Editing a minibinder against ECF RNA polymerase sigma factor SigF

The target was ECF RNA polymerase sigma factor SigF: MAVYSAEERLKTLFVAGLAGDASGYRSFLSELTRHLRGYLRKRIPQLHDDVEDLVQEILLAVHNARHTYRPDEPLTAWVHAIARYKLMDFFRTRARRESLHDPLDEHDDIFAESADEPTDAHRDIGKLLDHLPDKQRLSIVHVKLQGLSVAEASRLTGLSESAVKVSIHRGLKALATYVRRMA

The starting binder was: QSIRERIRAVQRESGLDEILDAMDRFDDDDDDDDDDDDDDDDDDDGDEDWELYDELQDRFLVVLPRILAILR

Predicted complex (target, then binder):
Amino acid sequence: MAVYSAEERLKTLFVAGLAGDASGYRSFLSELTRHLRGYLRKRIPQLHDDVEDLVQEILLAVHNARHTYRPDEPLTAWVHAIARYKLMDFFRTRARRESLHDPLDEHDDIFAESADEPTDAHRDIGKLLDHLPDKQRLSIVHVKLQGLSVAEASRLTGLSESAVKVSIHRGLKALATYVRRMA
Amino acid sequence: QSIRERIRAVQRESGLDEILDAMDRFDDDDDDDDDDDDDDDDDDDGDEDWELYDELQDRFLVVLPRILAILR
């Protein structure tokens, strides 16, 4: 049996919803909810209670940003970029609270970091990415942080699609090596 | 609660070592050569392979800020 891709189903419903089809938009949200649950369970398999809250946050972010979607781009790539951003922020916030063993805001360590600058996942990762060669850094930024397709990143960088994928791989491996030395 | 113990807890919870090992496996053919030409075809290929690799990359990117927050 042929399996329709999530991309085709979600894009059809989303585009119809943007054009005013309220029933299509409701179906889009229902289908996207199922998609996001699968996506998140694979990425946070030990945090089942948090999946539903993250789904709701991502759905809201998708809804609020819905008019920024470009129809010539894969919808799932755009949605996954939003989801990655929310996951990164979720883990940054969670690690900060767990590290301080008190979630209240009276602790000095929280104030010091917040006062220094509001940190989010993109800013923290951006500092590490500055150490990478430009090809690697730009490929990661375009595809993983900004949610562009590999084809769009290929046009922006002048690299082939294969070279974009290799550049992402090599850049993330360099970051992985850095993390292994820290751990 | 040493910093080392907190990092190890994150590693166990996230599966970081498994993620890093899987990323290294995708790297085995790319030894010490920047100019290998691996682009002989392929916007069609490896839907499942790329999706699995993309999933591993996402898991790494999700864990990374958590480690950085502990190390500050």

All structures here were predicted, and every verdict on binding was computed from them rather than measured.

The first variant combined Q11K and W50Y, and the model judged it far more likely to bind than the start. In the binder's first helix, Q11 had grazed target A183, whereas lysine also brushed V179 and R180. In the third helix, Y50 lay against target K165, as tryptophan had. The binder shifted and lost some packing elsewhere, so the contacts did not explain the gain. With both edits, this became the incumbent.

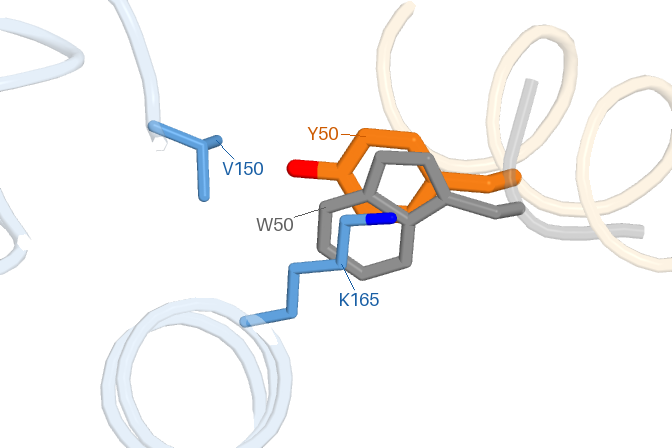
W50Y beside target V150 and K165, with the old side chain in gray, the new one in orange and target residues in blue. Throughout, dashed lines are the polar contacts of just the one model drawn; the discussion ignores those that don't recur across predictions.

Next came K11L, D58Y, L64M and L68H, which left the design far less likely to bind, by the model. In the incumbent's third helix, D58 had formed salt bridges with target R43, R84 and K144, while binder L64 and L68 covered the target's D124, I125 and L128. Removing that charge and putting a polar histidine on a largely greasy patch may both have hurt, but no reliable pose emerged to show it.

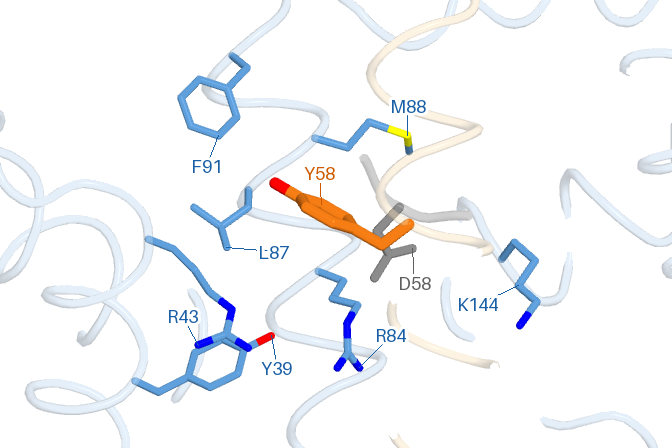
D58Y among target residues including R43, R84 and K144.

Q57A, alone in the third helix, raised the predicted likelihood of binding. Glutamine had hydrogen-bonded to target K144 and rested against K144 and L172, both of which alanine hardly reached. As the binder resettled, its M23 regained target L172 and its V62 left target M88. A small side chain perhaps allowed a fit worth more than the hydrogen bond. The edit was kept.

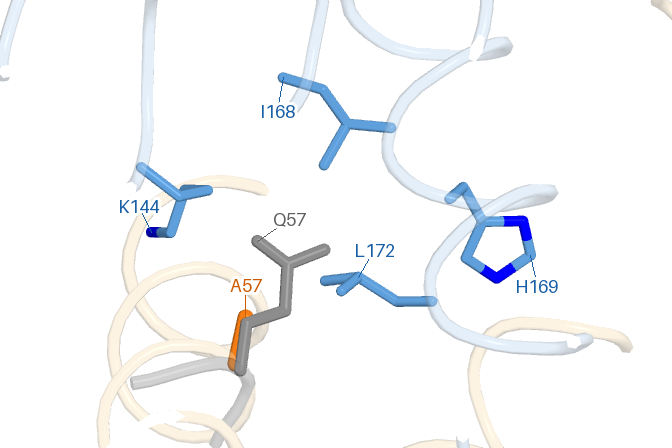
Q57A near target K144, I168, H169 and L172.

With K11L, G46D and E48D, binding became much less likely in the model. The incumbent's K11 had by now been donating hydrogen bonds to the target backbone at V179 and M182, which a leucine side chain cannot do. Binder loop positions 46 and 48 had no stable contact before or after. That made K11L the likeliest cause, though it was not tested alone, and all three edits were dropped.

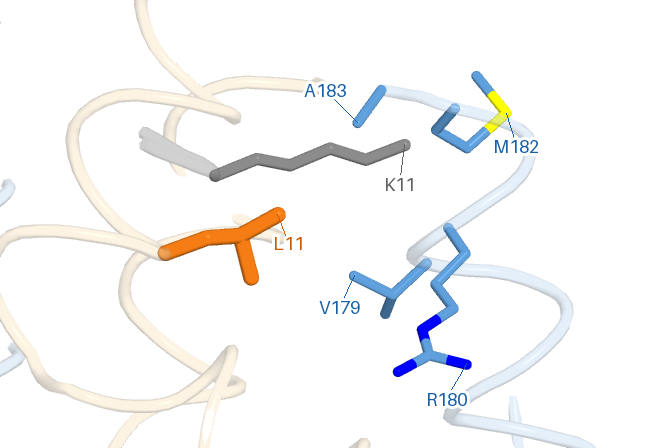
K11L next to target V179, R180, M182 and A183.

A variant carrying R59I, L64Y and L68F in the third helix was predicted to be far less likely to bind than the incumbent. Position 59 moved from target R43 to L87, M88 and F91. Binder Y64 spread across target D124, I125 and L128, while F68 kept D124 but lost I125. Binder F60 also came off target L172, suggesting that the larger rings may have displaced the helix.

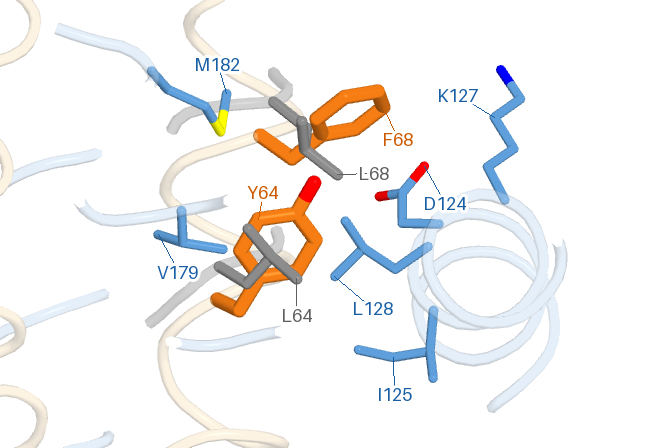
L64Y and L68F near target D124, I125 and L128, with the old binder laid onto the new pose.

D38P and D39S left the modelled chance of binding about the same. Neither aspartate, both in the binder's long acidic loop, had held a steady contact. Proline met target S162 and serine stayed free, with no evident benefit, so the incumbent stood.

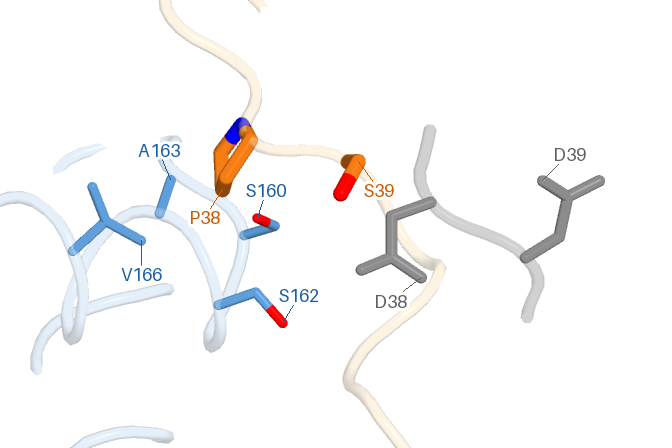
D38P and D39S near target S160, S162, A163 and V166, with the old binder superimposed on the new pose.

D27G, in the second helix, was about as likely to bind as the incumbent, by the model. Aspartate had made a hydrogen bond to target H169 and a salt bridge to K173, while glycine only skimmed H169. Those polar links apparently added little, perhaps because water competes well for such groups. The edit was not kept.

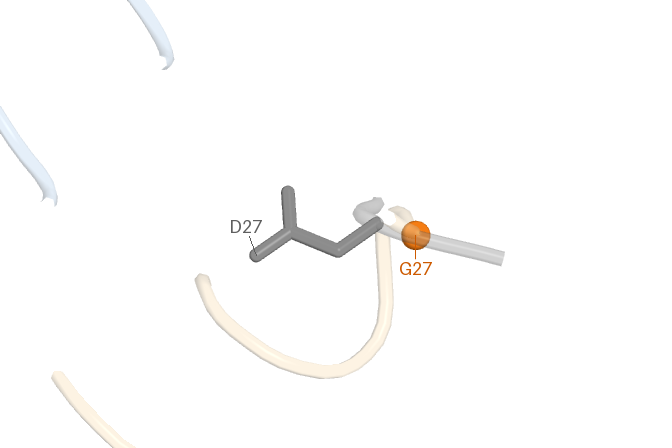
D27G with the old binder laid onto the new pose and no target residue close enough to draw.

The model rated the combination of K11Q, D27F, Y50F and D58H less likely to bind. Q11 lacked lysine's hydrogen bonds to the target backbone, and H58 gave up the salt bridges to target R43, R84 and K144 along with a hydrogen bond to Y39. Binder F27 settled on target K165, V166 and H169, and F50 retained tyrosine's packing on target V150 and K165. The losses at 11 and 58 plausibly outweighed the new packing, and the incumbent stayed.

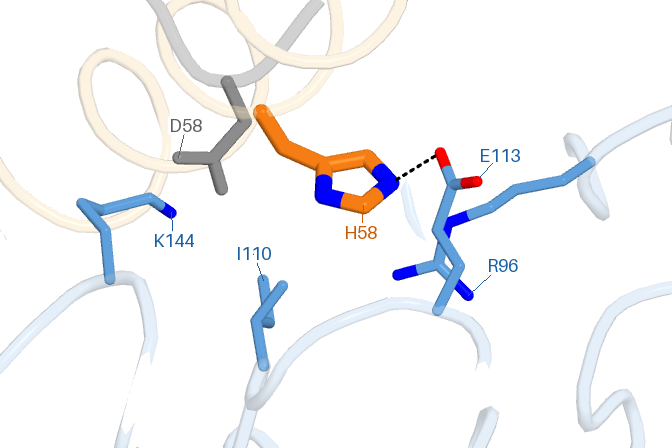
D58H with target R96, I110, E113 and K144, the old binder overlaid on the new pose.

Pairing L20K with Y53I sharply lowered the predicted likelihood of binding. In the second helix, L20 had nestled against target A176 and R180. Lysine lost A176 and put a positive charge beside R180, whose salt bridge to binder D24 disappeared. In the third helix, I53 still touched target H169. Charge repulsion was a reasonable explanation, although losing the aromatic ring could also have mattered.

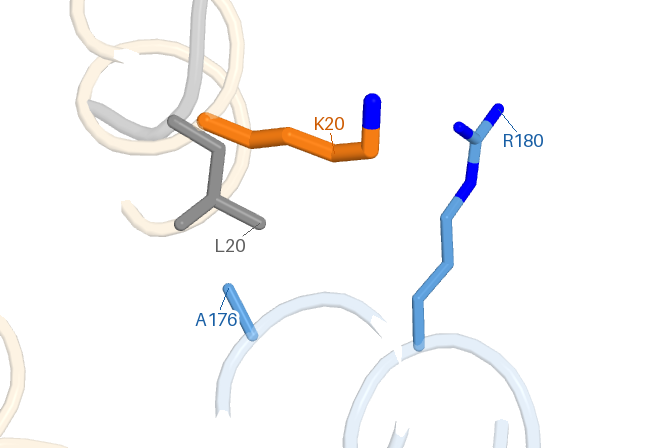
L20K beside target A176 and R180.

L20I by itself made no real difference to how likely the model found binding. Isoleucine preserved the packing on target A176 and R180, though a backbone hydrogen bond to R180 was lost and binder F60 slipped off target V179. The site seemed to tolerate either aliphatic shape. The incumbent retained leucine.

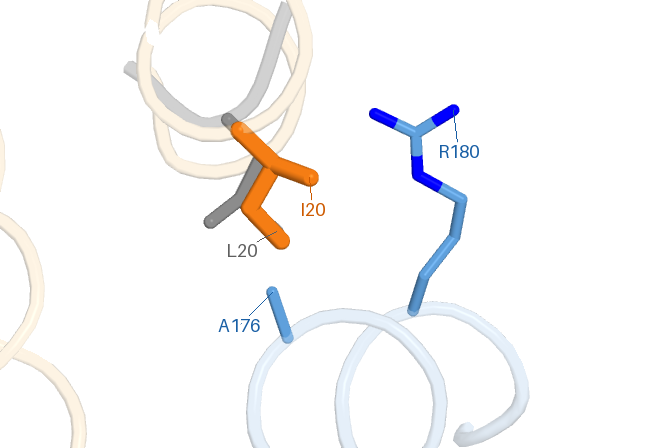
L20I beside target A176 and R180.

After D33V, the computed prospect of binding was essentially unchanged. This loop aspartate had only brushed target R170, and valine found no lasting partner, so there was probably little to lose or gain. It was not carried forward.

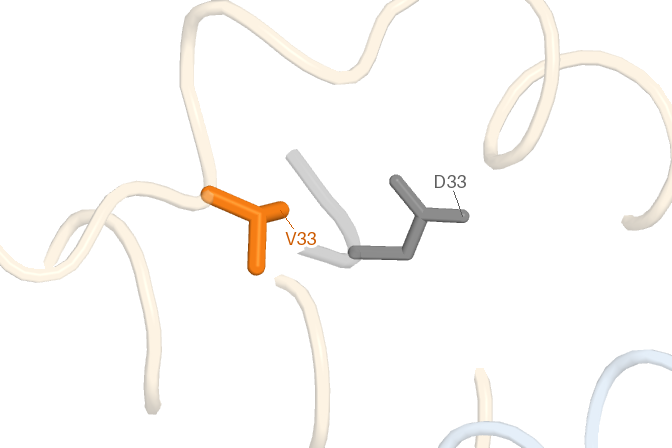
D33V with the old binder overlaid on the new pose and no target residue near enough to show.

D35P, D38P, G46F and P65A together made the design more likely to bind, by the model. In the loop, F46 gained packing on target K165 where glycine had none, while positions 35 and 38 remained without stable contacts. In the third helix, A65 touched target A121 and I125 more lightly than proline had, but binder L64 reached I125 and binder R72 formed a salt bridge with target D120. Alanine suits a helix better than proline, and prolines can stiffen a loop, so several edits could have contributed. All four entered the incumbent.

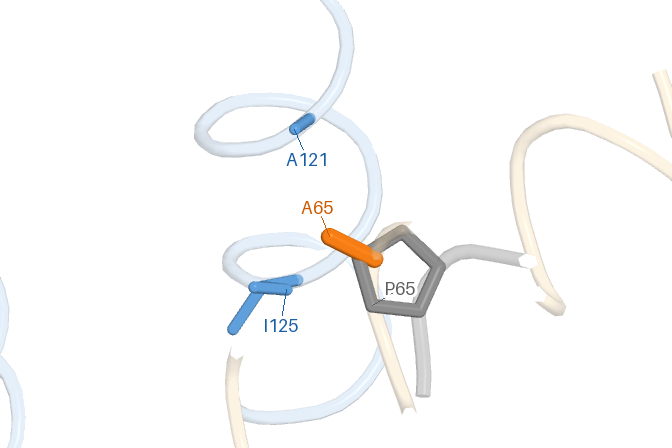
P65A next to target A121 and I125.

For R6V, R8K, Y53R and D54W, the prediction was a design far less likely to bind. In the first helix, V6 lost arginine's contact with target S99, and position 8 stayed marginal. R53 surrendered tyrosine's hydrogen bond and packing with target H169. W54 traded a salt bridge to target K144 for packing on V143, K144, V150 and I168, while binder F46 left target K165. Extra bulk and a more positive charge may have suited this lysine-rich surface poorly. None of the edits was kept.

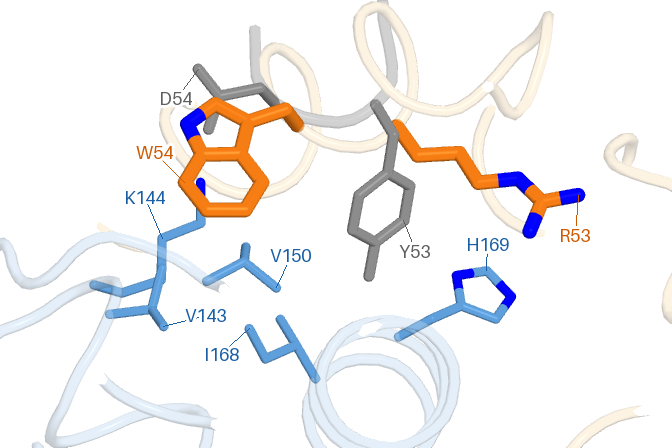
D54W and Y53R among target V143, K144, V150, I168 and H169, with the old binder laid onto the new pose.

D27G was then tried on the newer incumbent, and modelled binding was about as likely as before. The packing and salt bridge with target K173 gave way to a faint touch on H169, again suggesting that this charge pair was dispensable. Aspartate stayed.

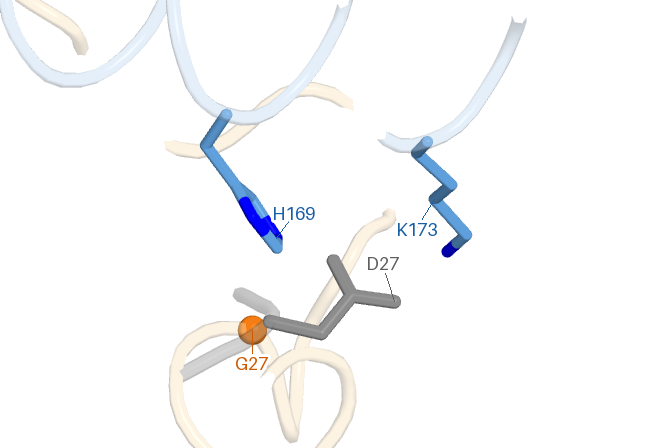
D27G near target H169 and K173.

A variant with L16V, L20I and D54S came out more likely to bind in the model. In the second helix, V16 sat against target V179, which leucine had scarcely reached, and I20 added V179 to its contacts with A176 and R180. In the third helix, S54 replaced the salt bridge to target K144 with a hydrogen bond and kept the backbone one. Binder K11 and D17 picked up target R180, while binder D58 lost target R43. Since L20I alone had been neutral earlier, the gain probably involved the other edits or the combination. All three were kept.

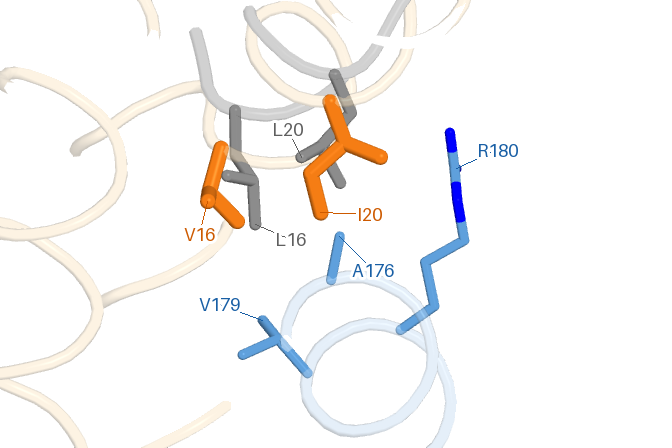
L20I and L16V against target A176, V179 and R180.

That variant was the best overall, carrying Q11K, L16V, L20I, D35P, D38P, G46F, W50Y, D54S, Q57A and P65A. The model placed its interface confidently and found it far more likely to bind than the start.

Its sequence was: QSIRERIRAVKRESGVDEIIDAMDRFDDDDDDDDPDDPDDDDDDDFDEDYELYSELADRFLVVLARILAILR

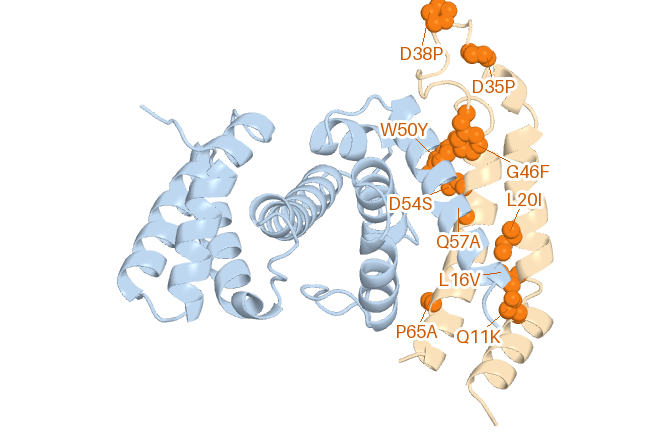
The whole final complex, with the target in pale blue, the binder in pale orange and side chains that differ from the start as orange spheres.

Overall, the predictions favored hydrophobic coverage of the target's last helix, from L172 to R180, by binder V16, I20, M23 and F60, with binder leucines 61, 64 and 68 covering target I125 and L128. Around that core, the best design had lysine at 11 to bond with the target backbone, and acids at 17 and 21 for target R180 and at 58 for target K144. Aromatics at binder positions 46, 50 and 53 lay along target K165 and H169. Small residues did well at 54, 57 and 65, although only alanine at 57 was tested alone.

The predictions disfavored variants that removed binder K11 or D58, put a positive charge at 20, replaced Y53, or introduced large rings at 54, 64 and 68, though each of these warnings came from combined edits. Changes at binder positions 27, 33, 38 and 39 made little predicted difference without edits elsewhere.